A tryptophan sits on a helix of the CBS domain-containing protein from Myroides, near a β-strand whose backbone is available for pairing. That strand and the largely hydrophobic surface around it form the site for a 66-residue minibinder. Every structure and outcome here is a computational prediction, untested at the bench.

The target sequence: MFSLQREIVTAIPYFTSSSTVSECLLYLENKGYSHLPIVDENHFFLGNLLTEDLENTDEATALREMLYDLEHFYLTDQPTPSIFEALNLLSLNDANIIPYLTEEGQLLGIICKEPLSAVWNDSIFLQEHGEHIVVSKATNTFSLSAVSQIVESNNAKLFGVILLNSNDSNTNILIKTNNINTNAILDDFRRHGYEIESNHNDDLYRNELRDRSDYFNKYMNI

The starting binder: SDDIEIKLIKKINDKKMVIITYNKKTDEYKLYLYDYKIEGGEIFPPFIFMFLLPDKKTADRLIENS

Modelled complex:
């Protein structure tokens, strides 16, 4: 079972103002973390340093000289943070880790982005074989409920709908359905004023979406 | 509709809202993400995505962790 609390990585070292860039870089080697949490001598969280900033600083430098570069984002234990809140913070801060703090502000561990992406990777949208249909319509007449109704009225199952592009005049979406009555569905989309841009049976297209696992995380960002 | 029950409405930030619905007729849970703006009490954000959730357990986990 996937839960946010189970994803906390607690076996992390504490880096303080007296720690050196060299010590930080040694720990960060092969981890791929975008940021590193920094604490005081009592393990209270001070902020995050960008790994890129550490990499661009002389290795003998003490972190006390980098305290002006700290970025302040974190999760706390109270209230229990949502997975959606975690994904949003990662995105807003262009980060792949989040410090997780106690109520009192001490560093408990970190949450990594990759396990949270499993919601997308394990979705019916990615895992089930089906038809991918790309349609467009004028933005002022577009309706998600109409899309659902067109698919379901043809006795098909709607696995998902993703916004691909939208501007003031036109909205372009990707629709995934099971392989039932596809031609009737396409005809109904045309009848309701949608333009059919493409349709494909699944295997190659699904793999492309999975390779872009951050796609939904990007939509959580604005 | 009378068959659709809202299980979750959660504002994530100033621009995004998550909704989970349950359809009593089909026994299906759906996850929606909307990109919305507040413009003088105005409405209605274009959606970002909708996904059919695989089961009640998945929906309950998302609601509990929301």

The binder lays its fourth strand alongside the target's, with backbone hydrogen bonds from binder I48, M50 and L52 to target L163, V161 and F159. Binder F51 reaches the tryptophan, W120, while I12 and V18 cover target F84. Each mutant is compared with the parent sequence, meaning the best design up to that point.

L53K underperforms in silico by a wide margin. Binder L53, in the loop after the pairing strand, only grazes target I124, yet with lysine there the model cannot place the binder reliably. So light a contact hardly explains the result, though a charge may be unwelcome beside this hydrophobic patch.

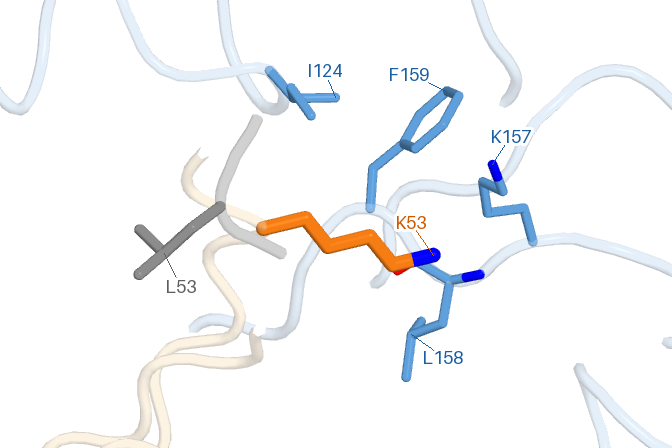
L53K laid onto the parent's pose near target I124 and F159, with the old side chain gray, the new one orange and target residues blue. Here and below, any dashes link polar atoms that lie close in one sampled model; the description keeps to bonds found in a majority of the models.

N65D performs about as well as the parent sequence. N65, on the binder's helix, makes a backbone hydrogen bond with target I83, whereas aspartate just brushes I83 and nearby residues such as F2 and S3. Binder R61 picks up target M1, which may offset the loss.

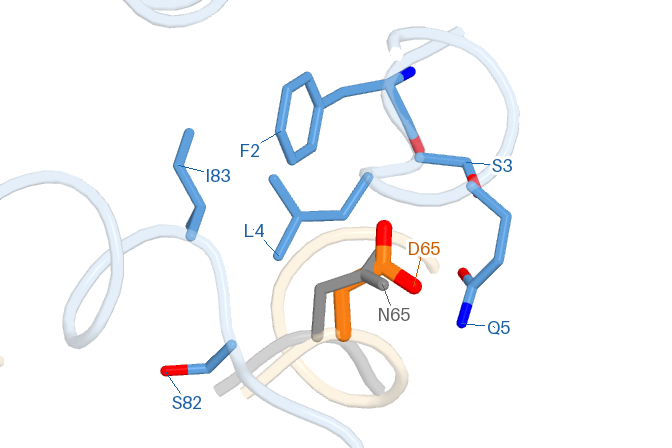
N65D with target F2, S3, S82 and I83.

The triple mutant K16V/E28Y/S66I underperforms. In the parent, binder K16 lies against target M220 and I222, E28 forms a salt bridge with K157 while sitting near the like-charged E152, and S66 touches F84. The mutant yields no dependable pose, and the blame cannot be assigned to any one mutation.

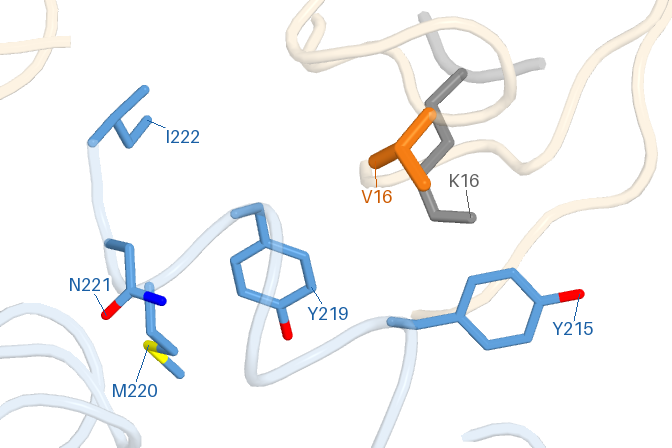
K16V with target Y219, M220 and I222.

F51L outperforms the starting design and becomes the parent sequence. On the pairing strand, phenylalanine contacts target W120, F125, I162 and F216, while leucine keeps just W120 and F125. A smaller, still hydrophobic side chain may settle more easily among these aromatic rings, even though it reaches less of the target.

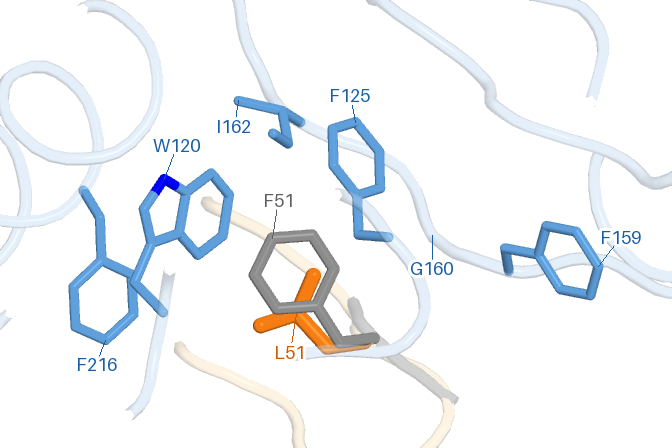
F51L among target W120, F125, I162 and F216.

With I48L, the prediction hardly moves. Leucine preserves the backbone hydrogen bond to target L163 but gives up isoleucine's contact with Y219, and binder E64 now meets target M1. The parent keeps its isoleucine.

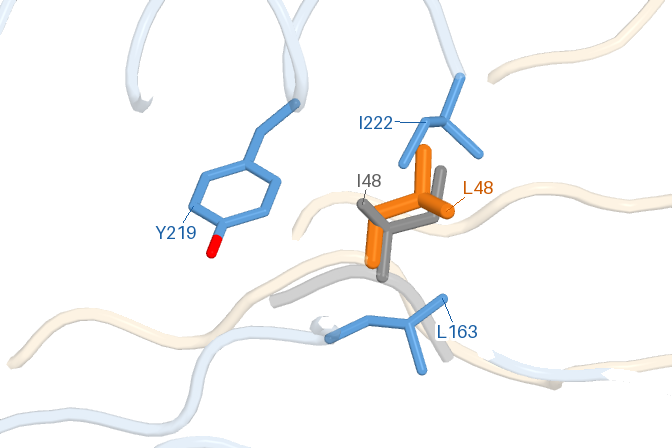
I48L beside target L163, Y219 and I222.

P46K outperforms the parent and is carried forward. The proline, on the binder's pairing strand, has no consistent contact with the target. Lysine only skims L163 and S166, and neighboring binder F47 loses its contact with L163. These contacts do not account for the gain, but proline lacks a backbone NH and suits strands poorly, so removing it may help the binder's own structure.

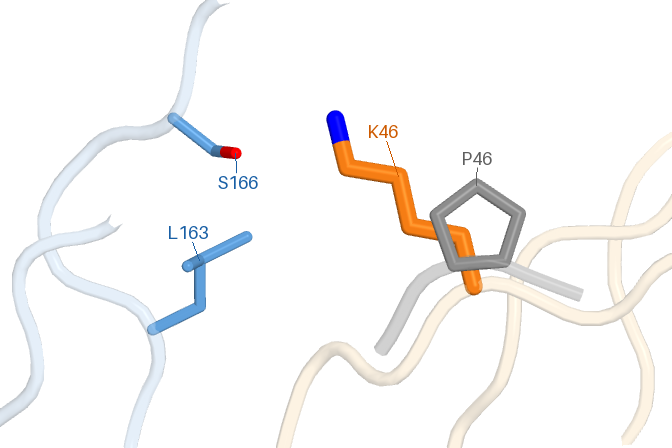
P46K near target L163 and S166.

N13W comes out level with the parent. The binder's loop asparagine, initially hydrogen-bonded to target N88, has no lasting contact in this parent. Tryptophan rests against E85 and L89, while binder I12 gains E85 and S66 gains F84. The added contact brings no predicted advantage, and the mutation is left behind.

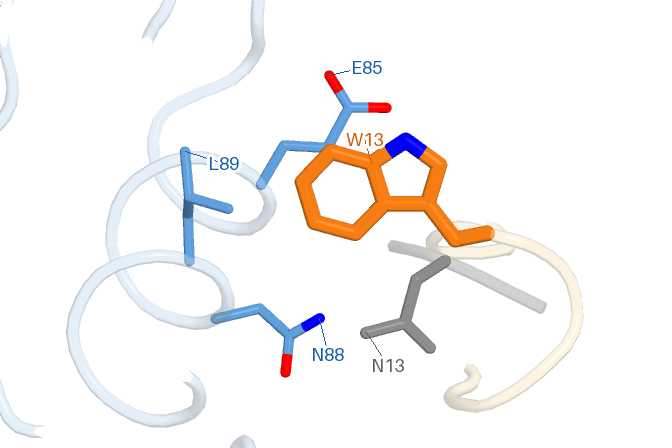
N13W near target E85, N88 and L89, with the old binder laid onto the new pose.

I12L/I48K/L52F underperforms badly. Binder position 12 still covers target F84. Lysine at 48 keeps the backbone bond to L163 and leans on that residue, but abandons Y219 and I222. Phenylalanine at 52 stays paired with F159 while trading I124 for L158. Elsewhere, binder K30 loses its salt bridge to target E152, M50 leaves G160 and L62 leaves F2. A charge at 48 or extra bulk at 52 could be shifting the fit, but this mutant cannot separate the causes.

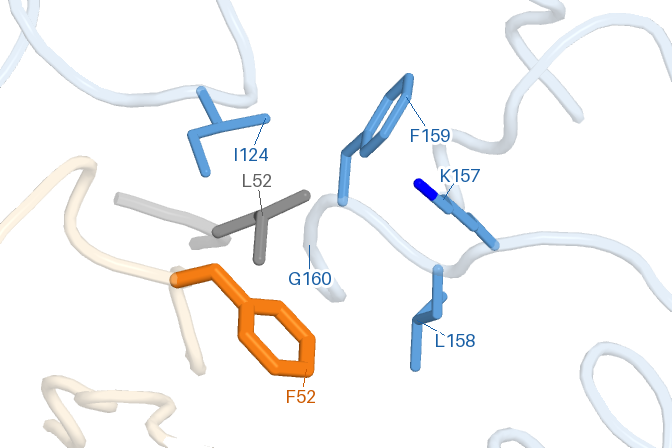
L52F with target I124, K157, L158 and F159.

N65M neither outperforms nor underperforms the parent. Here binder N65 makes only glancing contact with target F2 and S3, and methionine settles against I83 instead. Binder F49 gains W120 and L52 gains K157, while L62 loses F2. With both aspartate and methionine tolerated, this helix position appears permissive, and the asparagine stays.

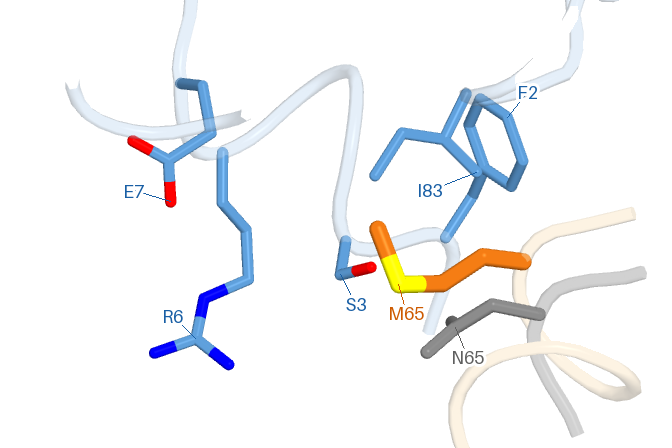
N65M near target F2, S3 and I83.

I48L, now on the F51L/P46K background, outperforms the parent and is kept. Leucine again holds the backbone bond to target L163 and lets go of Y219, while retaining the parent's contact with I222. Binder L33 takes over Y219, F49 reaches W120 and I12 reaches E85. The same mutation made no difference before P46K, so its value may depend on the neighboring stretch of strand.

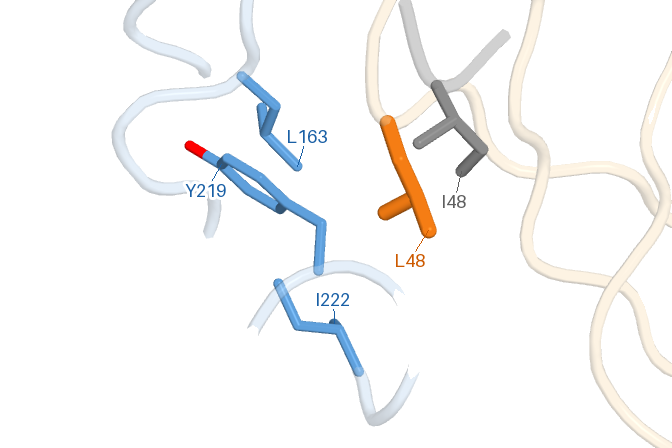
I48L in the P46K-containing binder, beside target L163, Y219 and I222.

For E28D, the result is a tie. Glutamate on the binder's third strand sits near target E152, a like charge, whereas the shorter aspartate forms a salt bridge with K157. Binder L31 also gains W120, and I12 moves from E85 to M220. The charge pairing looks more favorable, but on its own it does not displace the parent.

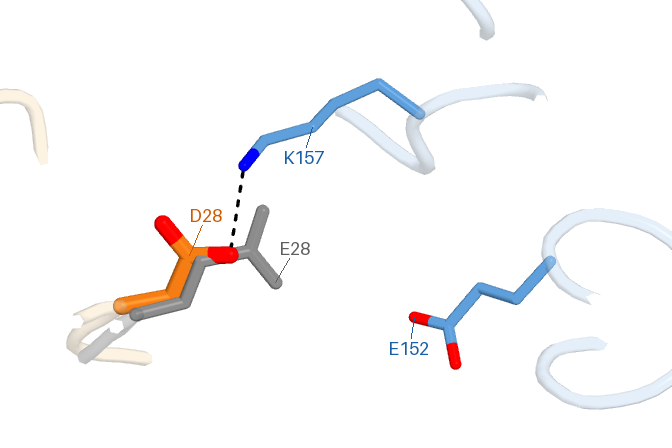
E28D with target E152 and K157.

M50I underperforms sharply. Methionine, in the middle of the binder's pairing strand, lies over target L158 and G160. Isoleucine keeps the backbone bond to V161, but its side chain contacts L144 and V161 instead, and binder Y32 loses L144. Glycine leaves room that a long, flexible side chain can fill. Isoleucine, shorter and branched near the backbone, probably misses that space and crowds Y32.

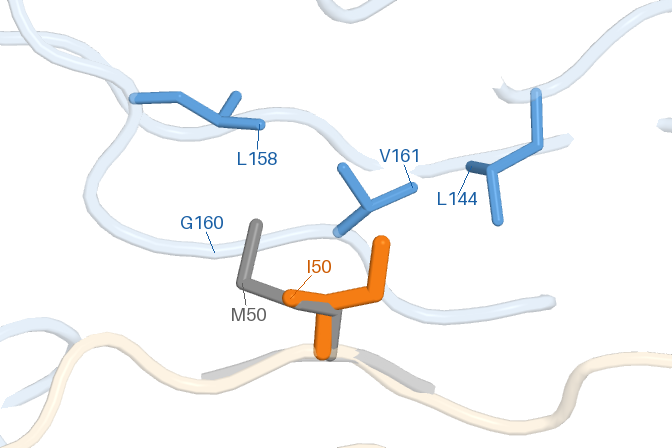
M50I with target L144, L158, G160 and V161.

E28D/F49Y/T58A outperforms the parent, and all three mutations are adopted. Binder D28 again pairs with target K157. F49 had rested against W120, I162 and Y219, and tyrosine keeps I162, contacts M220, and hydrogen-bonds to both W120 and the M220 backbone. On the binder's helix, T58 had no stable contact, while alanine fits against V119. Binder L31 also shifts from F84 to W120, L8 takes up F84, and L33 moves from Y219 to I222.

The tyrosine is an appealing explanation, since it supplies polar partners while keeping an aromatic ring. E28D alone was neutral, which points toward F49Y, T58A or the combination, but neither of those two is tested alone.

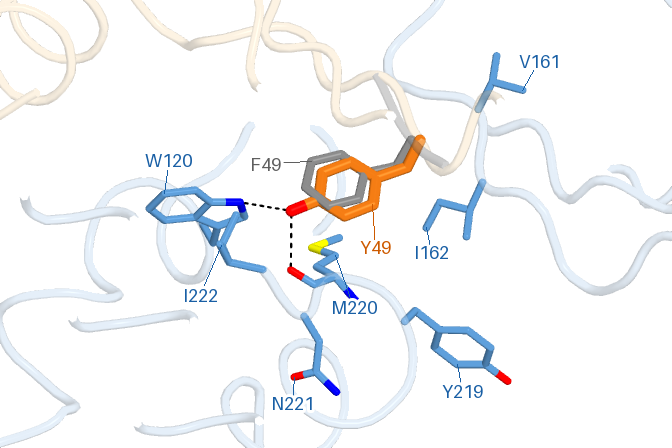
F49Y among target W120, I162, Y219 and M220.

Y49D underperforms by a long way. In place of tyrosine's packing on target I162 and M220 and its hydrogen bonds to W120 and the M220 backbone, the model finds no convincing binding arrangement. Aspartate is probably too short to reach those partners, and it brings a charge to a spot where both phenylalanine and tyrosine fit.

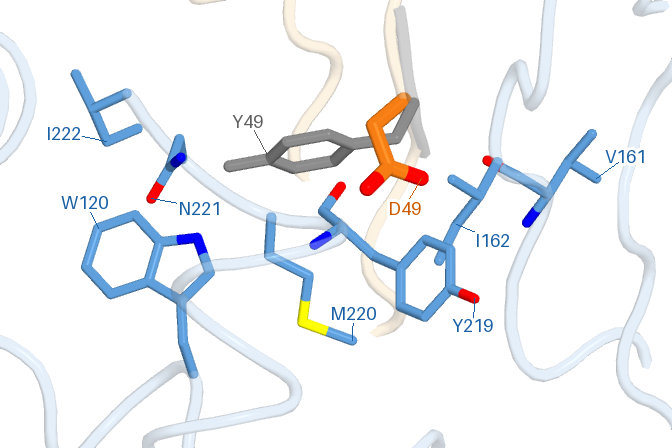
Y49D laid onto the parent's pose, near target W120, I162 and M220.

L48F also underperforms heavily. The backbone bond from binder position 48 to target L163 survives, and L51 gains F216, but adjacent Y49 loses its hydrogen bond to the M220 backbone. The ring may be too bulky for a position that accepts leucine or isoleucine, nudging the target's C-terminal tail out of place.

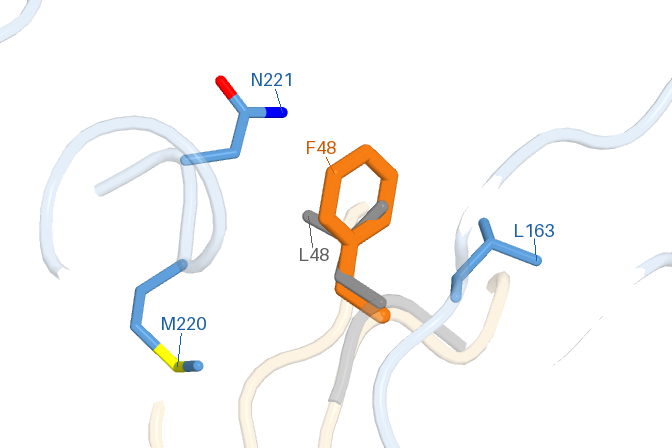
L48F beside target L163, M220 and N221.

Y34W performs on a par with the parent. Tyrosine on the binder's third strand has only a marginal contact with target L144, and tryptophan has no persistent one. The position seems peripheral, and the tyrosine remains.

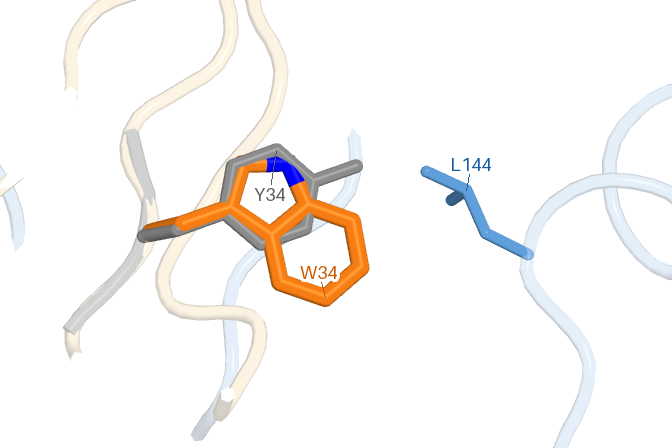
Y34W near target L144.

The best design overall carries E28D/P46K/I48L/F49Y/F51L/T58A. It far outperforms the starting binder in silico, and its interface is predicted with confidence.

Its sequence: SDDIEIKLIKKINDKKMVIITYNKKTDDYKLYLYDYKIEGGEIFPKFLYMLLLPDKKAADRLIENS

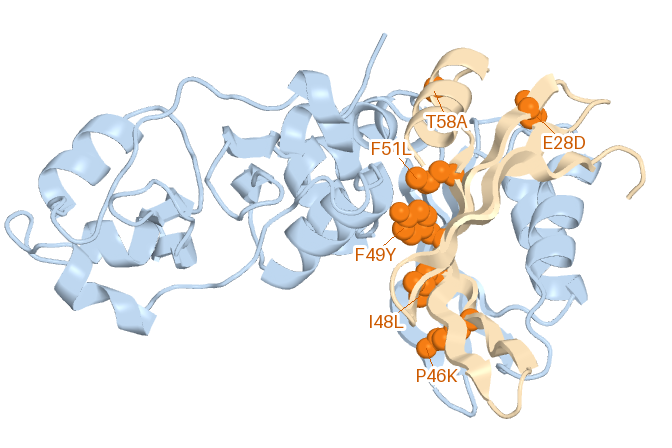
The final complex, with the target pale blue, the binder pale orange and the side chains that differ from the start shown as orange spheres.

The predictions favor a binder built around a strand whose positions 48, 50 and 52 pair with target L163, V161 and F159. Backbone pairing is not enough, since it persists in mutants that fare much worse. The preferred side chains are leucine at 48, an aromatic at 49 (tyrosine can hydrogen-bond to target W120 and the M220 backbone), methionine at 50 to lie over G160, and leucine at 51 near F125. The best design also keeps F47 against target F142, L144 and V161, and L52 against I124 and F159, and lysine is favored over proline at 46.

Around that strand, binder L8, I12, V18 and L62 give target F84 a hydrophobic cover, A58 sits against V119, and D28 and K30 complement target K157 and E152. Binder positions 13, 34 and 65 tolerate the substitutions tried, with nothing gained from larger side chains. The predictions argue against aspartate at 49, lysine at 53, phenylalanine at 48 and isoleucine at 50, which suggests keeping charge away from the hydrophobic center and matching each side chain's shape to the space the target offers.